Designing an antibody Fv against a Lachnospiraceae immunoglobulin-like domain-containing protein

The target is an immunoglobulin-like domain-containing protein from Lachnospiraceae, possibly just one domain of it: MKHLSFLIENTSDKEYRYSPNYFEIEAEQSGTWYQLKQLDDPSKSNEKDCFINPNERLTLEIDVKSFYGELPAGHYRLIKQFAFFESERDWDYDTYNLSCEFTIR

The starting Fv, numbered sequentially along each chain, is: VH: EVQLLESGGRLVQPGGSLTLSCAASGFTFSSYNMSWLRQAPGKGLEWVSGIGDDGSRKYYAASVKGRFTISRDNSKNTLYLQMNSLTADDTAVYYCAKNLYIGPFIWLFDYWGQGTLVTVSS VL: DIQMTQSPSTLSASVGDRVNITCRASQSIFSFLAWYQQKPGKAPKFLMYKASTLHTGVPSRFSGSGSGTEFTLTISSLQPDDFATYYCQHYVNIPVTFGQGTKVEIK

Folding the sequences together gives this model.
Amino acid sequence: MKHLSFLIENTSDKEYRYSPNYFEIEAEQSGTWYQLKQLDDPSKSNEKDCFINPNERLTLEIDVKSFYGELPAGHYRLIKQFAFFESERDWDYDTYNLSCEFTIR
Amino acid sequence: EVQLLESGGRLVQPGGSLTLSCAASGFTFSSYNMSWLRQAPGKGLEWVSGIGDDGSRKYYAASVKGRFTISRDNSKNTLYLQMNSLTADDTAVYYCAKNLYIGPFIWLFDYWGQGTLVTVSS
Amino acid sequence: DIQMTQSPSTLSASVGDRVNITCRASQSIFSFLAWYQQKPGKAPKFLMYKASTLHTGVPSRFSGSGSGTEFTLTISSLQPDDFATYYCQHYVNIPVTFGQGTKVEIK
Repeated sequence: MKHLSFLIENTSDKEYRYSPNYFEIEAEQSGTWYQLKQLDDPSKSNEKDCFINPNERLTLEIDVKSFYGELPAGHYRLIKQFAFFESERDWDYDTYNLSCEFTIR
Repeated sequence: EVQLLESGGRLVQPGGSLTLSCAASGFTFSSYNMSWLRQAPGKGLEWVSGIGDDGSRKYYAASVKGRFTISRDNSKNTLYLQMNSLTADDTAVYYCAKNLYIGPFIWLFDYWGQGTLVTVSS
Repeated sequence: DIQMTQSPSTLSASVGDRVNITCRASQSIFSFLAWYQQKPGKAPKFLMYKASTLHTGVPSRFSGSGSGTEFTLTISSLQPDDFATYYCQHYVNIPVTFGQGTKVEIK
């Protein structure tokens, strides 16, 4: 699996921020989720924050092969972090981690 | 070698004010988020405040919000914590910590200073 | 805020013992969990993150497991240098919070 596409819909009245290349993938084995290690260190990327506006839909393309290599057949979930800032001068923010399951055959 | 050296901890009266400093070396200070954490005597660890790498985003635990102000001077490789309206509950060793850079909203502390003691007592 | 609860609070063990320390989160934190070691009078030392990824220089006798709400730090064969207090920390959102600590004492 080289790329995965995920549809993201913001059904709220709030603007959320995210980094395109920050995500985690976990594998399921016997009802338990295990973290997969990434091949590169994407945390060193100086990516700009992206935004998803209220009621906006977008498709995120995830380059699974570049970050994890060839994943074997199995059951997985993607975890993606989003943040809401009350104002541009935020001294406080909320983060939300959403997951989406997928299967490789 | 990453080094963090806190200073400014002392005895203060309730209602008083104090500024802590942390001198950083051994890494590119301006590329990393920084935090203050504290540990009351005989107690566990508490995250107090964090600041983004350019100093524009600042974060506070609820217990200190409105009383404490975090700041940084990237030209001097120095982190600050201004503490106002101090109470006995603020008595602790205060640690300066470097954030591990693994994501935009991640707060992990891979290097810590040795701490500076703040005592708030009559 | 997410509450982190460690068990046991204190553990007596001998050199060579296998030691397990449990950390429980009040809600799912996925695998966003870190462990720290602290010796008396010293600053905490970062051990691992992502529940099981060892920080550079941490001995391989340390291992971590868990996801969701239940996590375990294991020391496979306790060494004299390992007598310390261990803290878990979640980092799924702010404020990040720590467990109350588990003190590993010599038996």

All structures and outcomes here come from computation rather than measurement.

Round 1 tries heavy G103->V in CDR-H3, where the glycine only grazes target Y22. The predicted affinity is compromised, and the starting design remains the running best. The variant cannot be placed reliably on the target. Perhaps the loop needs glycine's backbone freedom, or has no room for a branched side chain.

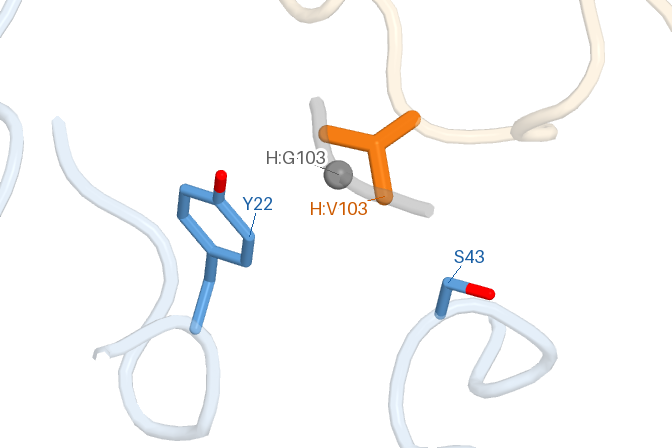
Heavy G103->V, overlaid on the earlier design's pose near target Y22 and S43, with the old side chain gray, the new one orange and target residues blue. Here and below, any dashes link polar atoms that lie close in one sampled model; the text counts only contacts that most of the models share.

Round 2 tries heavy R57->I in CDR-H2. The arginine forms a salt bridge with target D49 but also lies near the positive target R17. This substitution is predicted to benefit binding, and it is carried forward. Isoleucine rests against target Y93, and heavy K58 gains contact with target W91, while a few contacts elsewhere lapse. Relief from charge repulsion probably outweighs the lost salt bridge.

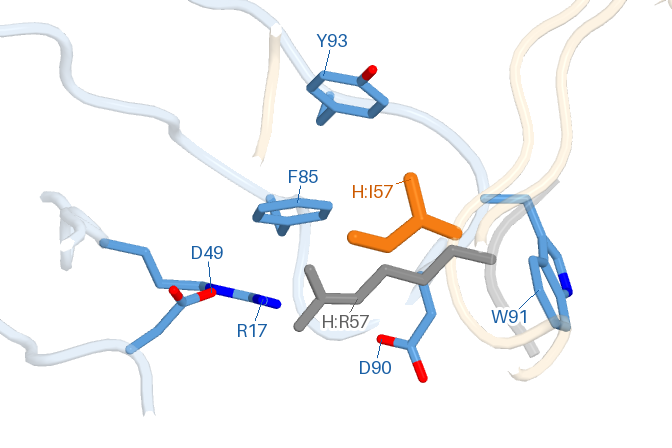
Heavy R57->I with target R17, D49, F85, D90, W91 and Y93.

Round 3 tries light S31->D in CDR-L1. The serine hydrogen-bonds to target E26 through both side chain and backbone, and touches target Q35. The variant is expected to bind far more loosely than the running best and is dropped. No dependable binding geometry emerges. Aspartate likely replaces a hydrogen-bond donor with a negative charge that the glutamate repels.

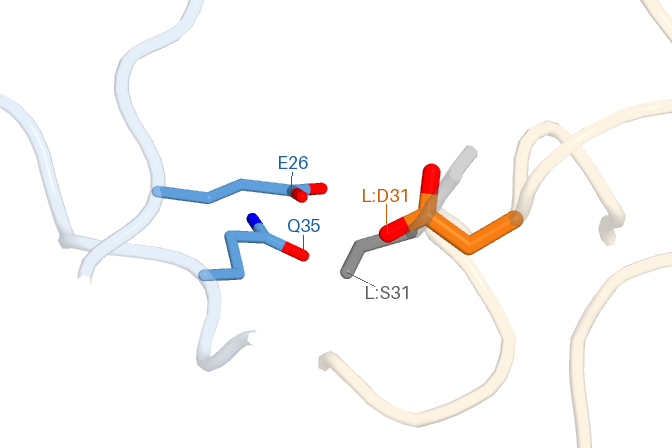
Light S31->D with target E26 and Q35.

Round 4 tries heavy I106->V in CDR-H3, where the isoleucine leans on target Y22. Predicted affinity improves, so this becomes the running best. Valine keeps the Y22 contact, while heavy F105 loses its packing against target Q81. The smaller side chain may fit more comfortably, but the contacts do not explain the gain.

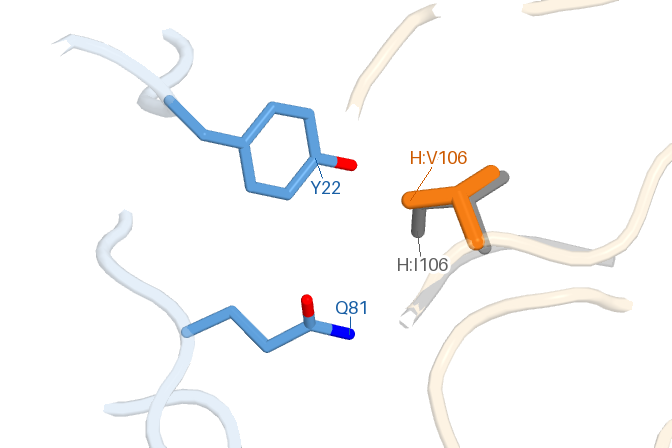
Heavy I106->V with target Y22 and Q81.

Round 5 tries light F30->N in CDR-L1. The phenylalanine lies across target R77, I79, N97 and S99, all on strands. Applied to this binder, the substitution is predicted to be highly detrimental, and phenylalanine stays. The model settles on no convincing complex. A small polar amide presumably cannot cover the sheet as a broad, nonpolar ring does.

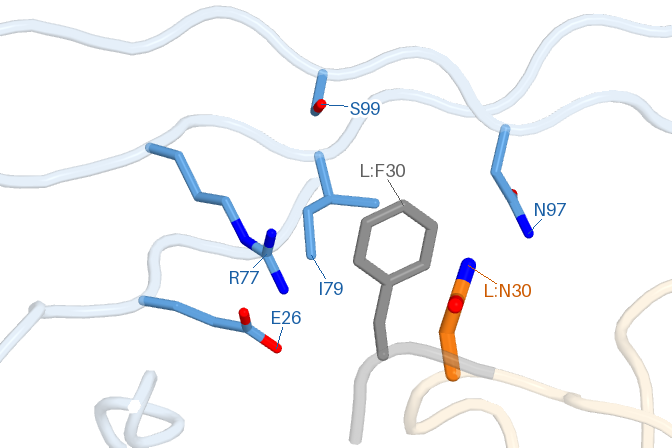
Light F30->N with target E26, R77, I79, N97 and S99.

Round 6 tries light K50->M in CDR-L2. The lysine makes a salt bridge with target E24 and a hydrogen bond involving backbone with target Q35. The variant is expected to bind on par with the running best, which is retained. Methionine gives up both polar interactions and nestles against Q35. Either that packing compensates, or the salt bridge contributes little once the cost of shedding water is paid.

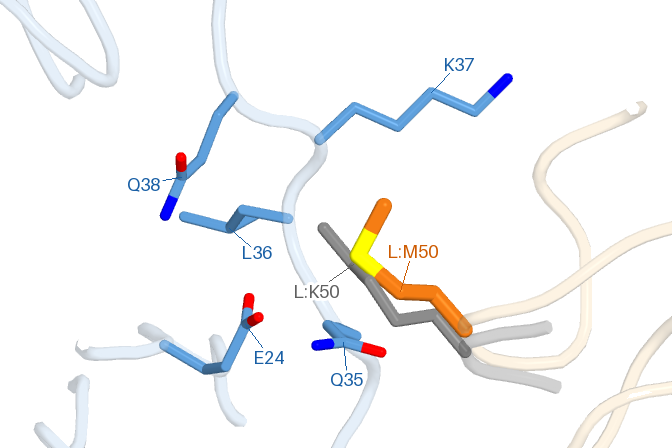
Light K50->M with target E24, Q35, L36, K37 and Q38.

Round 7 tries heavy I57->Y. In the running best, the isoleucine contacts target F85 and Y93. Predicted affinity is essentially unaltered, and isoleucine stays. Tyrosine hydrogen-bonds to target R17 and sits against target F85 and D90, while light S67 loses a hydrogen bond to the backbone of target W33. Two quite different neutral residues thus serve equally, which suggests that arginine's charge is the liability here.

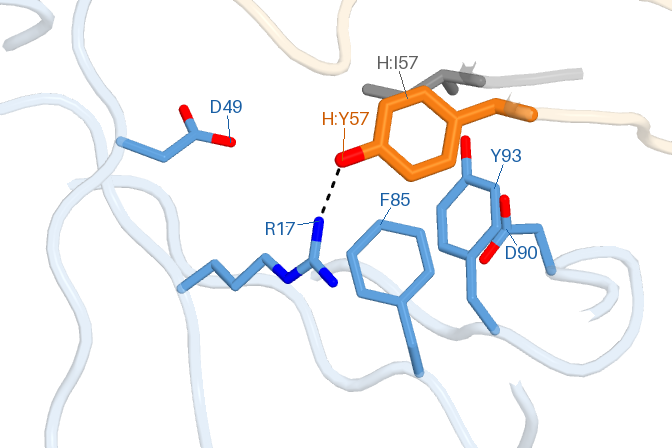
Heavy I57->Y with target R17, D49, F85, D90 and Y93.

Round 8 tries heavy W107->F in CDR-H3, where the tryptophan hydrogen-bonds to target Y93. The substitution is predicted to harm binding and is set aside. Phenylalanine makes no lasting contact with the target. Heavy Y59 picks up Y93, but heavy I57 loses it, and heavy F105 loses target T95. Aromatic character alone seems insufficient, probably because phenylalanine lacks the indole NH and some of the bulk.

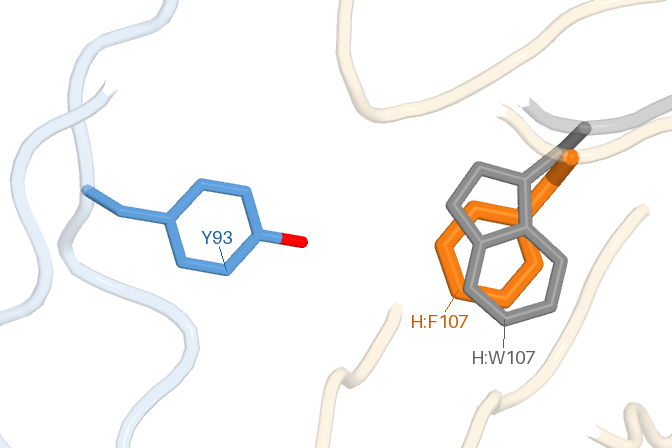
Heavy W107->F with target Y93.

Round 9 tries light N93->D in CDR-L3, where the asparagine touches target T95. Modelled binding is about as tight as in the running best, so asparagine remains. Aspartate makes the same contact. The two residues are nearly identical in shape, and charge seems to matter little beside a neutral threonine, unlike at light 31, which faces a glutamate.

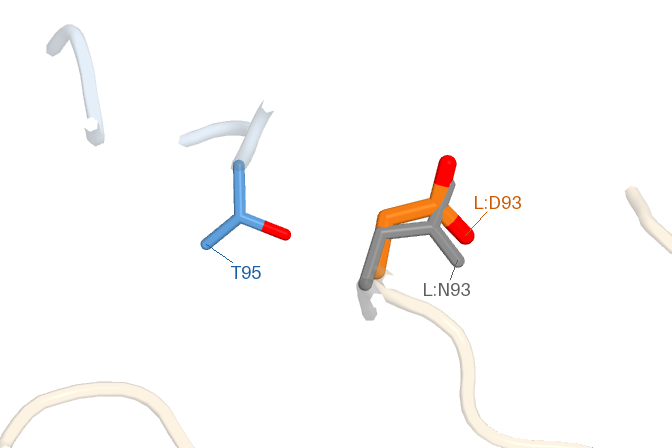
Light N93->D with target T95.

Round 10 tries heavy P104->Y in CDR-H3. The proline sits against the target loop residues S19 and Y22. Predicted affinity rises, and the variant becomes the running best. The new residue forms a hydrogen bond involving backbone with S19 and reaches target D49. Heavy I102 now meets Y22, heavy F105 meets target Y18, and heavy K58 pairs backbone to backbone with target W91. Some contacts go, including a hydrogen bond from light S31 to target E26. Replacing proline frees a backbone NH and adds reach, and either may help the loop settle.

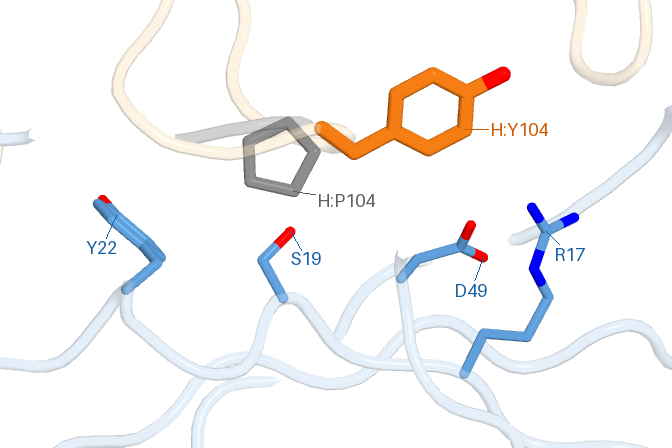
Heavy P104->Y with target R17, S19, Y22 and D49.

Round 11 tries heavy Y32->F in CDR-H1, where the tyrosine has no persistent contact with the target. The substitution is predicted to be neutral for binding and is not kept. Phenylalanine does not engage the target either, so the hydroxyl appears dispensable.

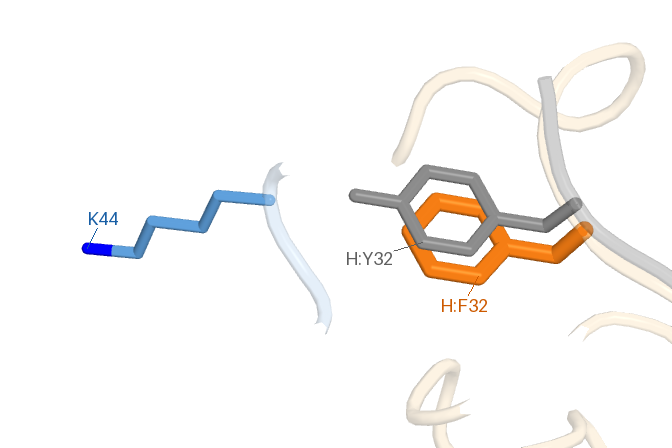
Heavy Y32->F with target K44.

Round 12 tries heavy K58->M in CDR-H2. The lysine lies against target W91, and their backbones share a hydrogen bond. Binding is expected to be much looser than in the running best, and lysine stays. The variant's position on the target is uncertain. Methionine could make the same backbone bond, so the likelier loss is the positive charge, near a target loop that carries E88 and D90.

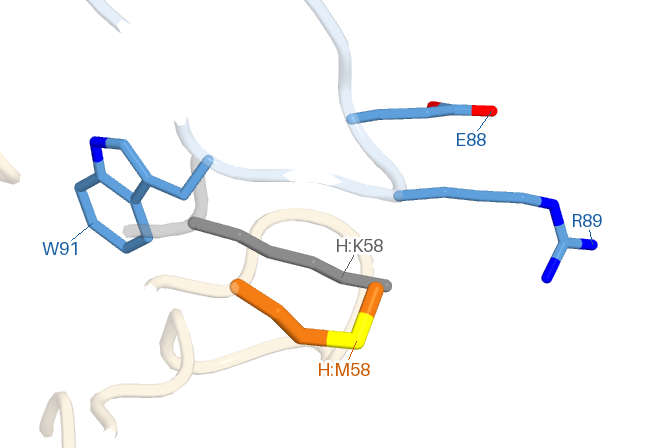
Heavy K58->M with target E88, R89 and W91.

Round 13 tries light Y91->R + I94->Y, both in CDR-L3. Light Y91 just brushes target Y22, while light I94 contacts target Y93 and D94 and has a hydrogen bond involving backbone with target T95. Predicted affinity is severely compromised, and neither substitution is kept. No trustworthy arrangement of the complex results. Arginine may bury a charge, or tyrosine may crowd the target strand, but the effects cannot be separated.

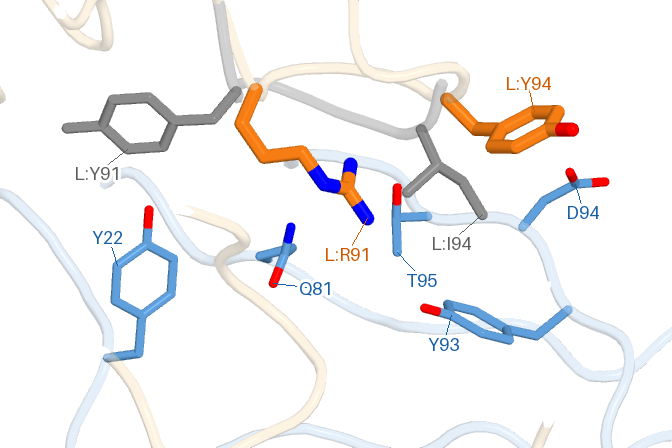
Light Y91->R + I94->Y, overlaid on the earlier design's pose, with target Y22, Q81, Y93, D94 and T95.

Round 14 tries heavy Y104->L + light Y91->R. Heavy Y104 has its hydrogen bond to target S19 and its contact with target D49, and light Y91 skims target Y22. The pair is predicted to be very damaging to binding, and the running best stands. Again the Fv cannot be positioned with confidence. Light Y91->R is common to both pairs, which makes it a suspect, though it is never tested alone and the leucine may also contribute.

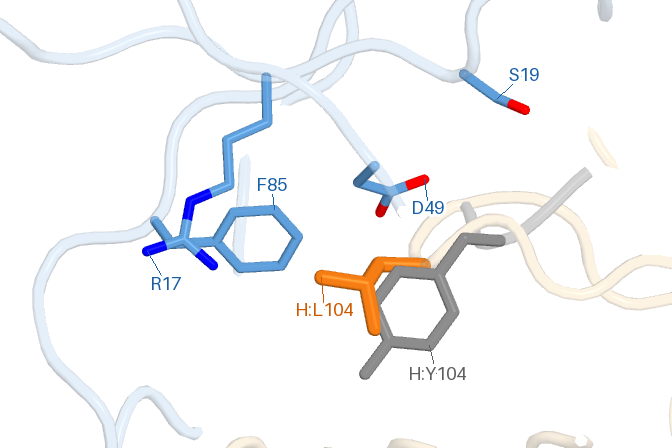
Heavy Y104->L, from the pair with light Y91->R, with target R17, S19, D49 and F85.

Round 15 tries heavy I102->L + light V92->N. Heavy I102 in CDR-H3 touches target Y22, and light V92 in CDR-L3 has a hydrogen bond involving backbone with target N97. The variant is expected to bind more tightly than the running best and replaces it. Leucine keeps the Y22 contact, and asparagine adds a side-chain hydrogen bond to N97. Heavy K58 moves its backbone pairing from target W91 to D90 and forms a salt bridge there, while heavy I57 leaves target F85 and Y93. The new polar bonds plausibly help, but neither substitution can be credited alone.

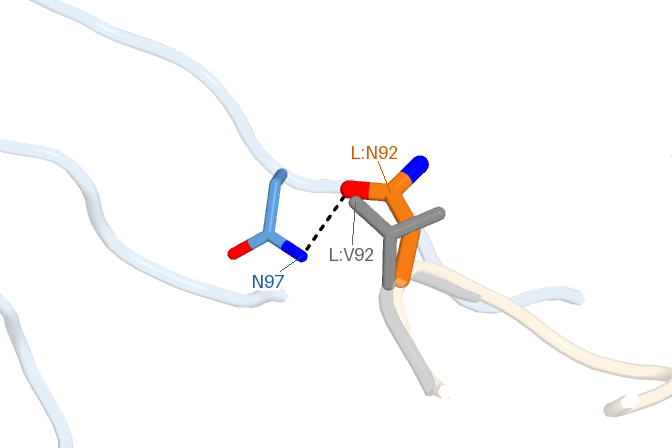
Light V92->N, from the pair with heavy I102->L, with target N97.

The best design overall carries heavy R57->I + I102->L + P104->Y + I106->V and light V92->N. Its interface is modelled with confidence, and it is predicted to bind far better than the starting design: VH: EVQLLESGGRLVQPGGSLTLSCAASGFTFSSYNMSWLRQAPGKGLEWVSGIGDDGSIKYYAASVKGRFTISRDNSKNTLYLQMNSLTADDTAVYYCAKNLYLGYFVWLFDYWGQGTLVTVSS VL: DIQMTQSPSTLSASVGDRVNITCRASQSIFSFLAWYQQKPGKAPKFLMYKASTLHTGVPSRFSGSGSGTEFTLTISSLQPDDFATYYCQHYNNIPVTFGQGTKVEIK

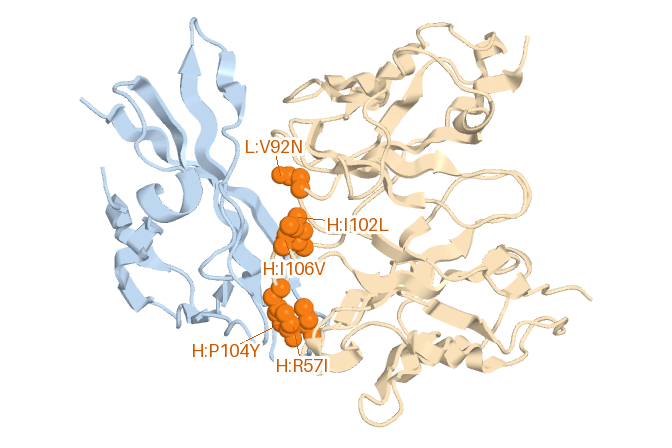
The whole final complex, with the target pale blue, the binder pale orange and side chains that differ from the start as orange spheres.

The predictions favor a binder that covers this target's strands with aromatic rings. Light F30 and F32 share the patch around target I79 and N97, and heavy F105 spans target R17, A83, F85, Y93 and T95, although of these only light F30 is tested by substitution. Medium aliphatic side chains at heavy 102 and 106 suit target Y22, with glycine at heavy 103 and tyrosine at heavy 104. Tryptophan is preferred over phenylalanine at heavy 107, even though it has no steady target contact in the final model.

Among the polar contacts, the predictions favor lysine at heavy 58 beside target D90 and a neutral residue at heavy 57. The best design holds the target strand from Y93 to N97 with light N92 and I94. Light 50, light 93 and heavy 32 tolerate the substitutions tried. The changes to avoid are a positive charge facing target R17, a negative one facing target E26, a small polar residue at light 30, valine at heavy 103, methionine at heavy 58 and, less certainly, arginine at light 91.